# Side-chain requirements at the surface of an Amylibacter MaoC-like protein

The surface covered by the binder lay on a MaoC-like domain-containing protein from Amylibacter. It combined a helical stretch, rich in aromatic residues and lysines, with neighbouring loops. Against it lay two helices of a 65-residue minibinder. All structures and changes in binding described here were computed, and none was checked by experiment.

Target sequence: MSAPKGYALSTLKDHIDHDFGSSEPMKITQHRINTFADATGDYQWIHTDVAKAKKYSPFGGTVAHGFLSLSFVAGAMASTGIVPKEAKGVLNYGVEGVRFLSPVLSGSEVTASFVLKDVVEKGKGQYLIHVDATVSVPGAEKPALVGTFLAMVMG

Starting binder sequence: DAIDKAVELLRKIYKEAQKKIEDGDELYRIFYFLFESADALINGSEKEIKKILKLLEKVYEKLTR

Here is the predicted structure of the unmutated complex.
Amino acid sequence: MSAPKGYALSTLKDHIDHDFGSSEPMKITQHRINTFADATGDYQWIHTDVAKAKKYSPFGGTVAHGFLSLSFVAGAMASTGIVPKEAKGVLNYGVEGVRFLSPVLSGSEVTASFVLKDVVEKGKGQYLIHVDATVSVPGAEKPALVGTFLAMVMG
Amino acid sequence: DAIDKAVELLRKIYKEAQKKIEDGDELYRIFYFLFESADALINGSEKEIKKILKLLEKVYEKLTR
Repeated sequence: MSAPKGYALSTLKDHIDHDFGSSEPMKITQHRINTFADATGDYQWIHTDVAKAKKYSPFGGTVAHGFLSLSFVAGAMASTGIVPKEAKGVLNYGVEGVRFLSPVLSGSEVTASFVLKDVVEKGKGQYLIHVDATVSVPGAEKPALVGTFLAMVMG
Repeated sequence: DAIDKAVELLRKIYKEAQKKIEDGDELYRIFYFLFESADALINGSEKEIKKILKLLEKVYEKLTR
């Protein structure tokens, strides 16, 4: 997984459909899930009650919030090189077509993979990129998440 | 017992749905049904638990036929 040779703000359009590969994995520990619950106020038993989830969960245990998986994408994007090194920054602009296709069991590792799908020049060194993202758990039948991320890359 | 059997079915249904269902909205509805069923098993009377078990058996049969 890496940026192609010559990847830069001026060459973004030349690399539409390039597969930037997978991020480094992140282990979704129960501690991480609990921290996300604290940050968001979502304390549903399926996320935070380990004993109850062990006994009753359709998934075999507690699971990450879907939005934790979505939030993982933003950090993971930087590690794949899809944001050119010369960029002064990147801002989240939006997401489109996000679907949560399978739960992420506590203790799983997730990776995110990215394909550059479109580039829109906004002027003043700004580029809106459209990035198809997939969050995966090894061995799962379906990805945890698929969707399109819209990021404003600042030159 | 009935709770243990119901939980086993919840987990089997989850796995079959992951394999067989391509439509995201349909998959979501099944996952929501599974979660609601688990929540009901936690809080349900013996009669409610047996009713849920019967429903889970029907869903599993439909998914696996």

Each candidate was made from the best design so far, called the parent, and compared with it. Mutations always refer to the binder.

## The first helix beside target Tyr56

The first candidate carried I3V/N43D. Binder Ile3 rested against target Tyr56, whereas Asn43 had no persistent partner on the target. Following I3V/N43D, the complex showed improved predicted binding, and this candidate became the parent. The shorter Val3 still reached Tyr56, Asp43 stayed free of the target, and binder Phe31 now met target Pro103. These contacts did not clearly explain the gain, and neither mutation could be credited alone.

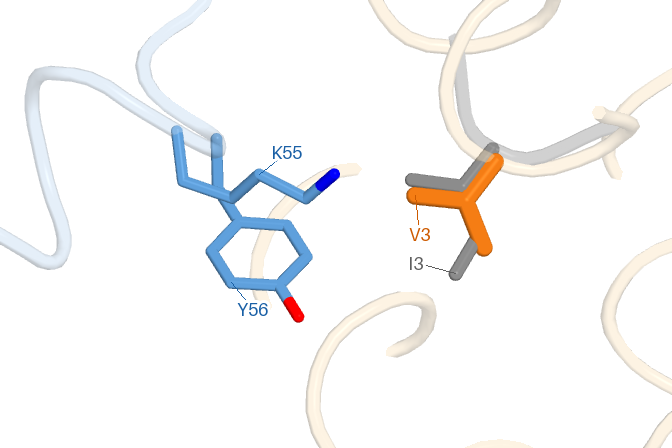
I3V beside target Lys55 and Tyr56, with the old side chain in gray, the new one in orange and target residues in blue. Each close-up shows one of several predicted models, with close polar atoms joined by dashes; a bond that most other predictions lack is treated as absent in the text.

One turn along the helix, V7A shortened another side chain that lay against target Tyr56. Its predicted effect was to weaken binding greatly. Ala7 only grazed target Lys55, and although binder Tyr14 gained contact with target Pro58, binder Arg11 lost its hydrogen bonds to the target backbone and Gln18 its packing against target Glu141. Valine's branched side chain probably helped to seat the whole helix.

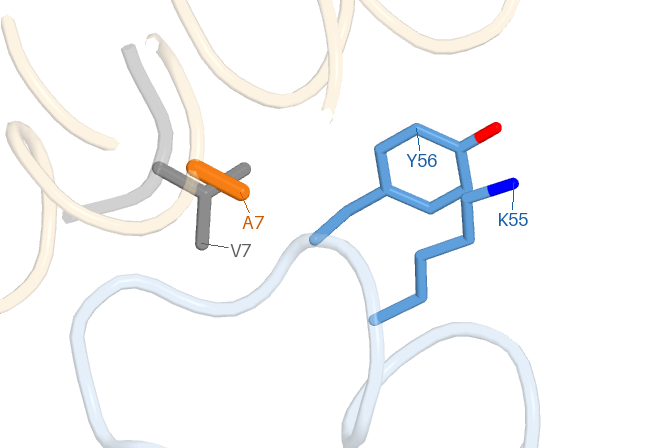
V7A with target Lys55 and Tyr56.

## The second helix over target Trp45

In G24D/F35Y, binder Gly24 had only brushed target Leu101, while Phe35 had covered target Trp45 and Ile46. Here the mutations left predicted affinity essentially unchanged, and the parent was retained. Asp24 formed a salt bridge with target Arg99 and met Leu101, and Tyr35 kept the ring's contacts while adding a hydrogen bond to target Gln44. Binder Gln18, however, lost its backbone hydrogen bond to target Lys142. The new polar interactions may have repaid little more than that loss and the cost of shedding water.

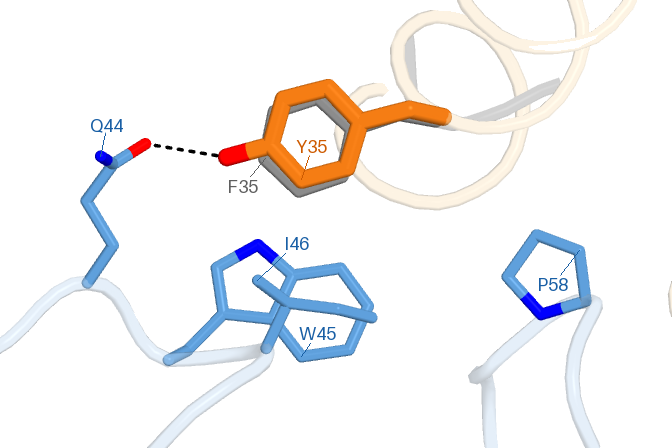
F35Y with target Gln44, Trp45, Ile46 and Pro58.

F35W/A38L enlarged both Phe35 and binder Ala38, which sat against target Trp45 and Pro58. Under this pair, the computed affinity moved sharply downward. Trp35 kept the old contacts and Leu38 additionally reached target Tyr56, but binder Val3, Gln18 and Leu27 lost their packing against the target. Such distant losses suggested that extra bulk at one or both positions had displaced the binder.

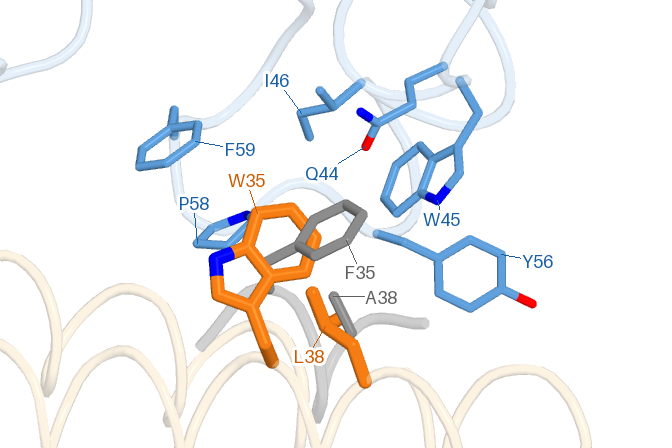
F35W/A38L with target Gln44, Trp45, Ile46, Tyr56, Pro58 and Phe59.

I42W replaced a binder isoleucine nestled among target Trp45, Lys52 and Tyr56. Were it adopted, the target would be expected to be held far more weakly. Trp42 touched Lys52 and Tyr56 but not Trp45. Binder Asp39 gained a salt bridge to Lys52, while Phe31 parted from target Pro103. The broad, rigid indole apparently could not occupy the space that isoleucine had filled.

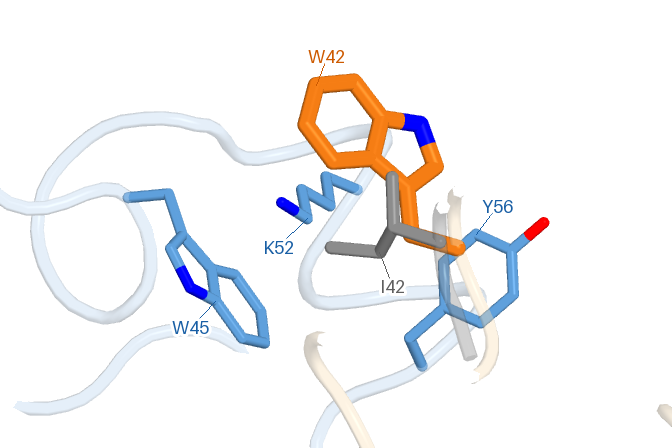
I42W with target Trp45, Lys52 and Tyr56.

F35H exchanged the binder ring lying over target Trp45 and Ile46 for an imidazole. Following this mutation, the complex showed impaired binding in the prediction. His35 retained only Ile46, and was probably too small and polar to cover this greasy patch as phenylalanine or tyrosine had.

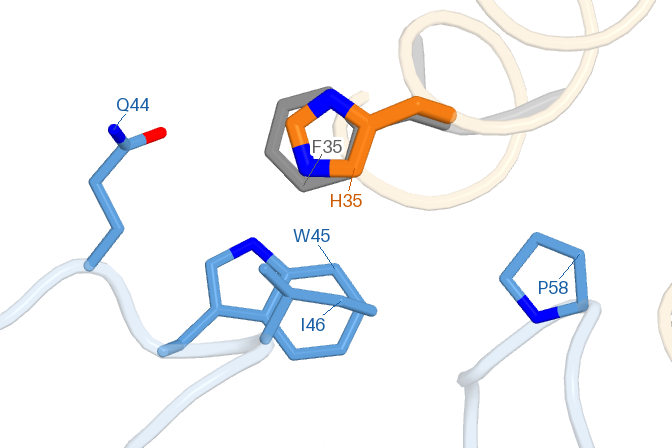
F35H with target Gln44, Trp45, Ile46 and Pro58.

D39T removed the charge from binder Asp39, which accepted a hydrogen bond from target Trp45. What it did to predicted binding was to leave it about as it was, so the parent stood. Thr39 maintained the bond, suggesting that a suitably placed oxygen mattered more than a negative charge.

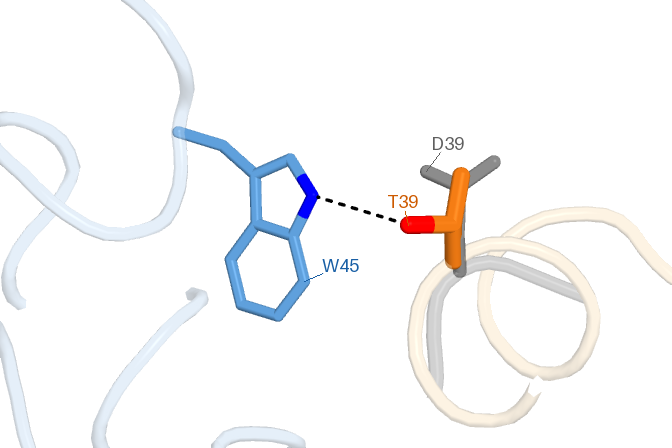
D39T with target Trp45.

## From target Tyr56 to the Leu101–Pro103 loop

L41E introduced a charge where binder Leu41 leaned on target Tyr56. The result was a much lower computed affinity. Glu41 made only glancing contact with the tyrosine, and binder Gln18 no longer lay against target Glu141. A carboxylate prefers water and was presumably a poor substitute for leucine beside an aromatic ring.

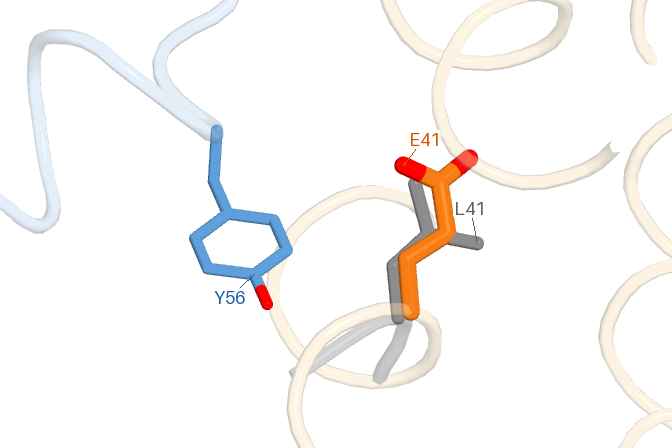
L41E with target Tyr56.

Y14L took the ring from binder Tyr14, which spanned target Phe59 and Pro103. Under Y14L, the predicted affinity fell steeply. Leu14 touched Pro58 and Phe59 but no longer reached Pro103. Binder Phe31 shifted from Pro103 to Leu101, Phe35 from Trp45 to Phe59, and Gln18 lost its packing on Glu141. The long, flat tyrosine seemed to bridge the two target loops and keep its neighbours in place.

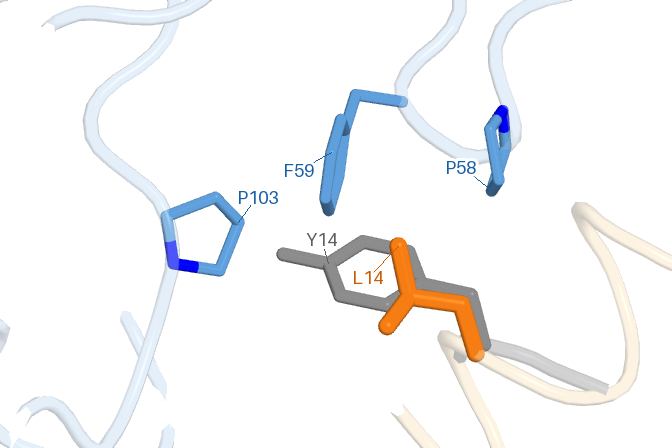
Y14L with target Pro58, Phe59 and Pro103.

F31N put a small amide in place of binder Phe31, whose ring lay against target Pro103. With this mutation adopted, the target was predicted to be held more tightly, and the candidate became the parent, retaining I3V/N43D. Asn31 gave up the proline contact and formed a hydrogen bond to the backbone of target Leu101. Backbone groups in loops often lack a protein partner, and satisfying one was evidently worth more here than the ring's packing.

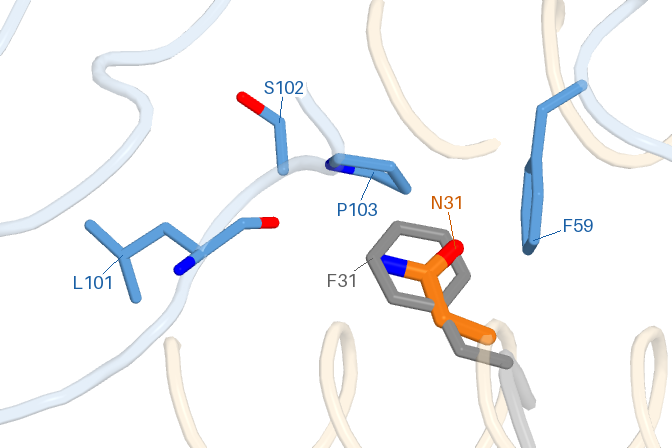
F31N with target Phe59, Leu101, Ser102 and Pro103.

## The target Pro58 region and the binder's margins

F33Y added a hydroxyl to binder Phe33, which had no lasting contact with the target. Following F33Y, the modelled complex showed essentially unchanged binding, and the mutation was not kept. Tyr33 likewise stayed clear of the target, leaving its hydroxyl little opportunity to contribute.

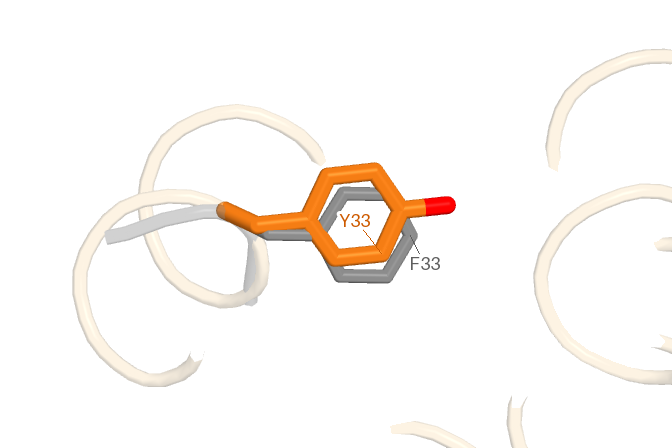
F33Y, with no target residue near enough to be drawn.

L10R placed a long, charged side chain where binder Leu10 met target Pro58. Its effect in the prediction was to weaken binding severely. Arg10 still touched Pro58 and formed a hydrogen bond to the backbone of target Tyr56, but binder Val3 and Val7 lost Tyr56, and Ala38 lost Pro58. Unlike the bond made by Asn31, this one appeared to come at the expense of the surrounding hydrophobic cluster.

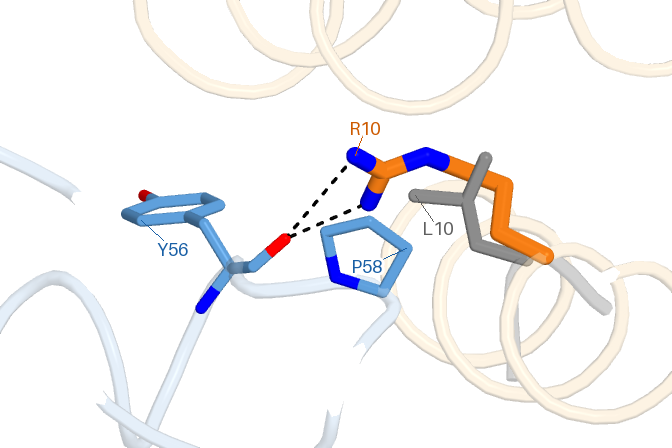
L10R with target Tyr56 and Pro58.

I21V/D39S shortened two binder residues: Ile21, a loop residue whose backbone was hydrogen-bonded to target Lys142, and Asp39, the partner of target Trp45. Together they kept the computed affinity about level, and the parent remained. Both bonds survived. The first used the binder's main chain and so plausibly tolerated a similar side chain, while serine, like threonine earlier, could supply the oxygen for the second.

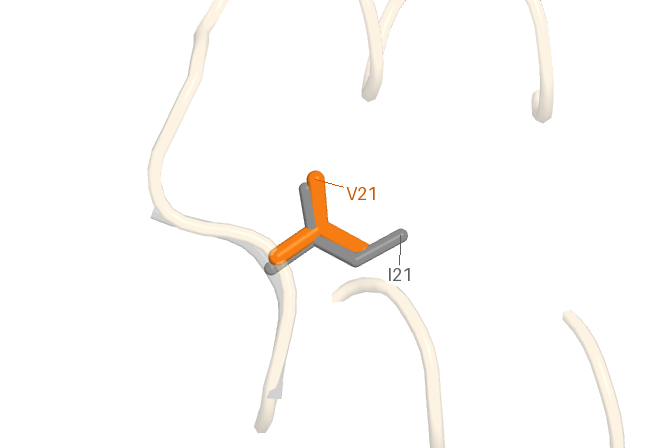
I21V, with no target residue close enough to be shown.

## The second helix beside target Lys52 and Tyr56

L34F/I42V enlarged binder Leu34, which touched target Pro58, and trimmed Ile42 among target Trp45, Lys52 and Tyr56. Under these mutations, the predicted affinity dropped markedly. Both new residues kept their predecessors' partners, yet binder Leu27 lost target Lys142 and Phe35 lost Trp45. The redistributed bulk may have tilted the second helix, although the responsible mutation could not be identified.

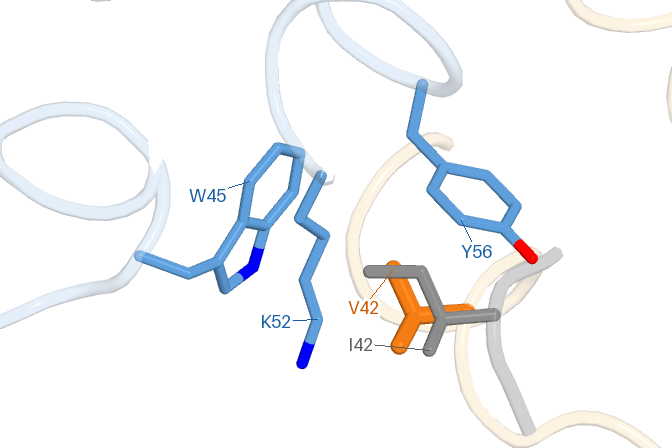
I42V with target Trp45, Lys52 and Tyr56.

L41M/I42A altered Ile42 again, together with its neighbour Leu41, which rested on target Tyr56. Should this pair be adopted, the target would be held more weakly, according to the calculation. Met41 scarcely reached Tyr56, and Ala42 kept that residue but lost Trp45 and Lys52. Binder Ala38 gained contact with Tyr56, which apparently did not make up for the thinner hydrophobic cover.

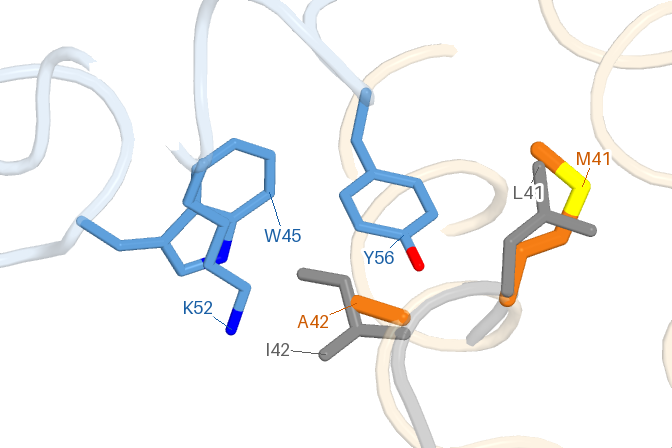
L41M/I42A with target Trp45, Lys52 and Tyr56.

R11I/I42R exchanged residue types between the helices. Binder Arg11 had lain against target Pro58 and donated hydrogen bonds to the backbone of Lys54 and Ser57, while Ile42 had contacted Trp45, Lys52 and Tyr56. Following the exchange, the complex showed greatly impaired predicted binding. Ile11 kept Pro58 but could not form those bonds, and Arg42 kept the isoleucine's partners while bringing a positive charge close to Lys52. Binder Ala38 also lost Pro58, and Leu41 lost Tyr56. The missing bonds and the charge repulsion were both plausible causes.

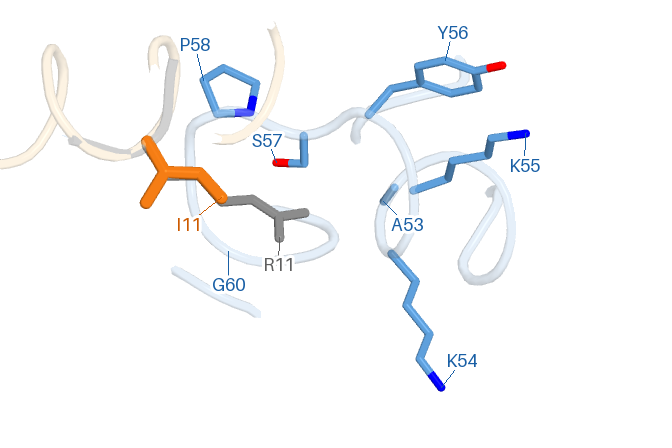
R11I with the target segment from Ala53 to Pro58, and Gly60.

S37N changed binder Ser37, which made no consistent contact with the target. In the prediction it left binding much as it was, and it was not carried forward. Asn37 also found no partner, as might be expected of a conservative polar exchange outside the interface.

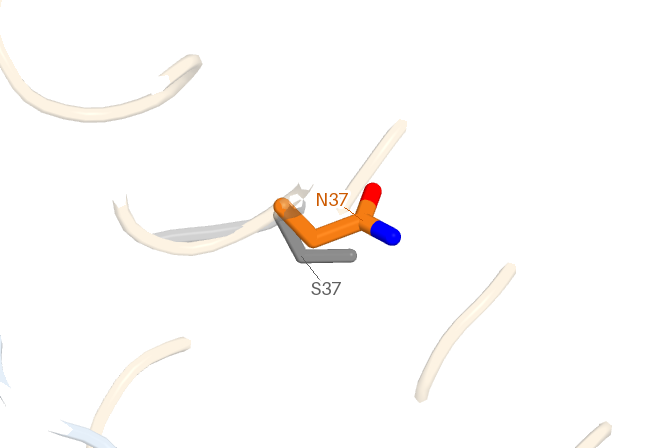
S37N, with no target residue within drawing range.

## The interface as a whole

The best design overall was the F31N candidate, which differed from the start by I3V/F31N/N43D. It was predicted to bind far better than the starting design, and its interface was modelled with confidence.

Final binder sequence: DAVDKAVELLRKIYKEAQKKIEDGDELYRINYFLFESADALIDGSEKEIKKILKLLEKVYEKLTR

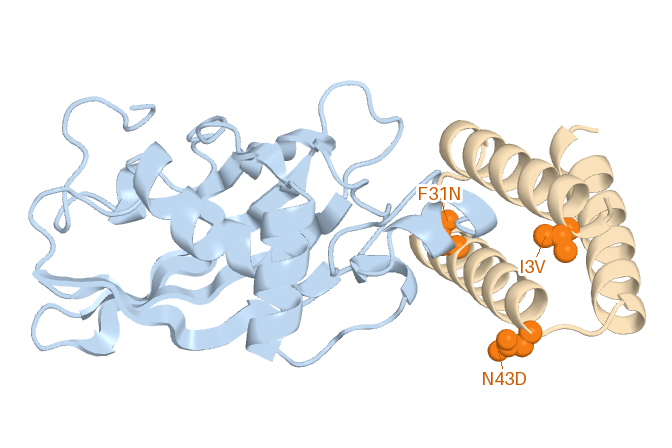
The final complex, with the target in pale blue, the binder in pale orange and the side chains that differ from the start as orange spheres.

The predictions favored a closely fitted hydrophobic surface over target Trp45, Tyr56 and Pro58. Binder Val7, Leu10, Leu41 and Ile42 supplied aliphatic side chains of suitable size, supported by Val3, Leu34 and the small Ala38, although these last three were varied only in combinations. Tyrosine was preferred to leucine at binder position 14, across target Phe59 and Pro103, and phenylalanine or tyrosine suited position 35, over Trp45 and Ile46.

Around this core, the predictions favored hydrogen bonds to the target backbone, from binder Asn31 to Leu101 and probably from Arg11 to Lys54 and Ser57. Binder position 39 accepted aspartate, threonine or serine as a partner for target Trp45, and positions 21, 33 and 37 tolerated conservative changes. The computed results argued against charges at binder positions 10 and 41, a positive charge beside target Lys52, trimming Val7, and added bulk near target Trp45, since new local contacts were no advantage when the surrounding fit was lost.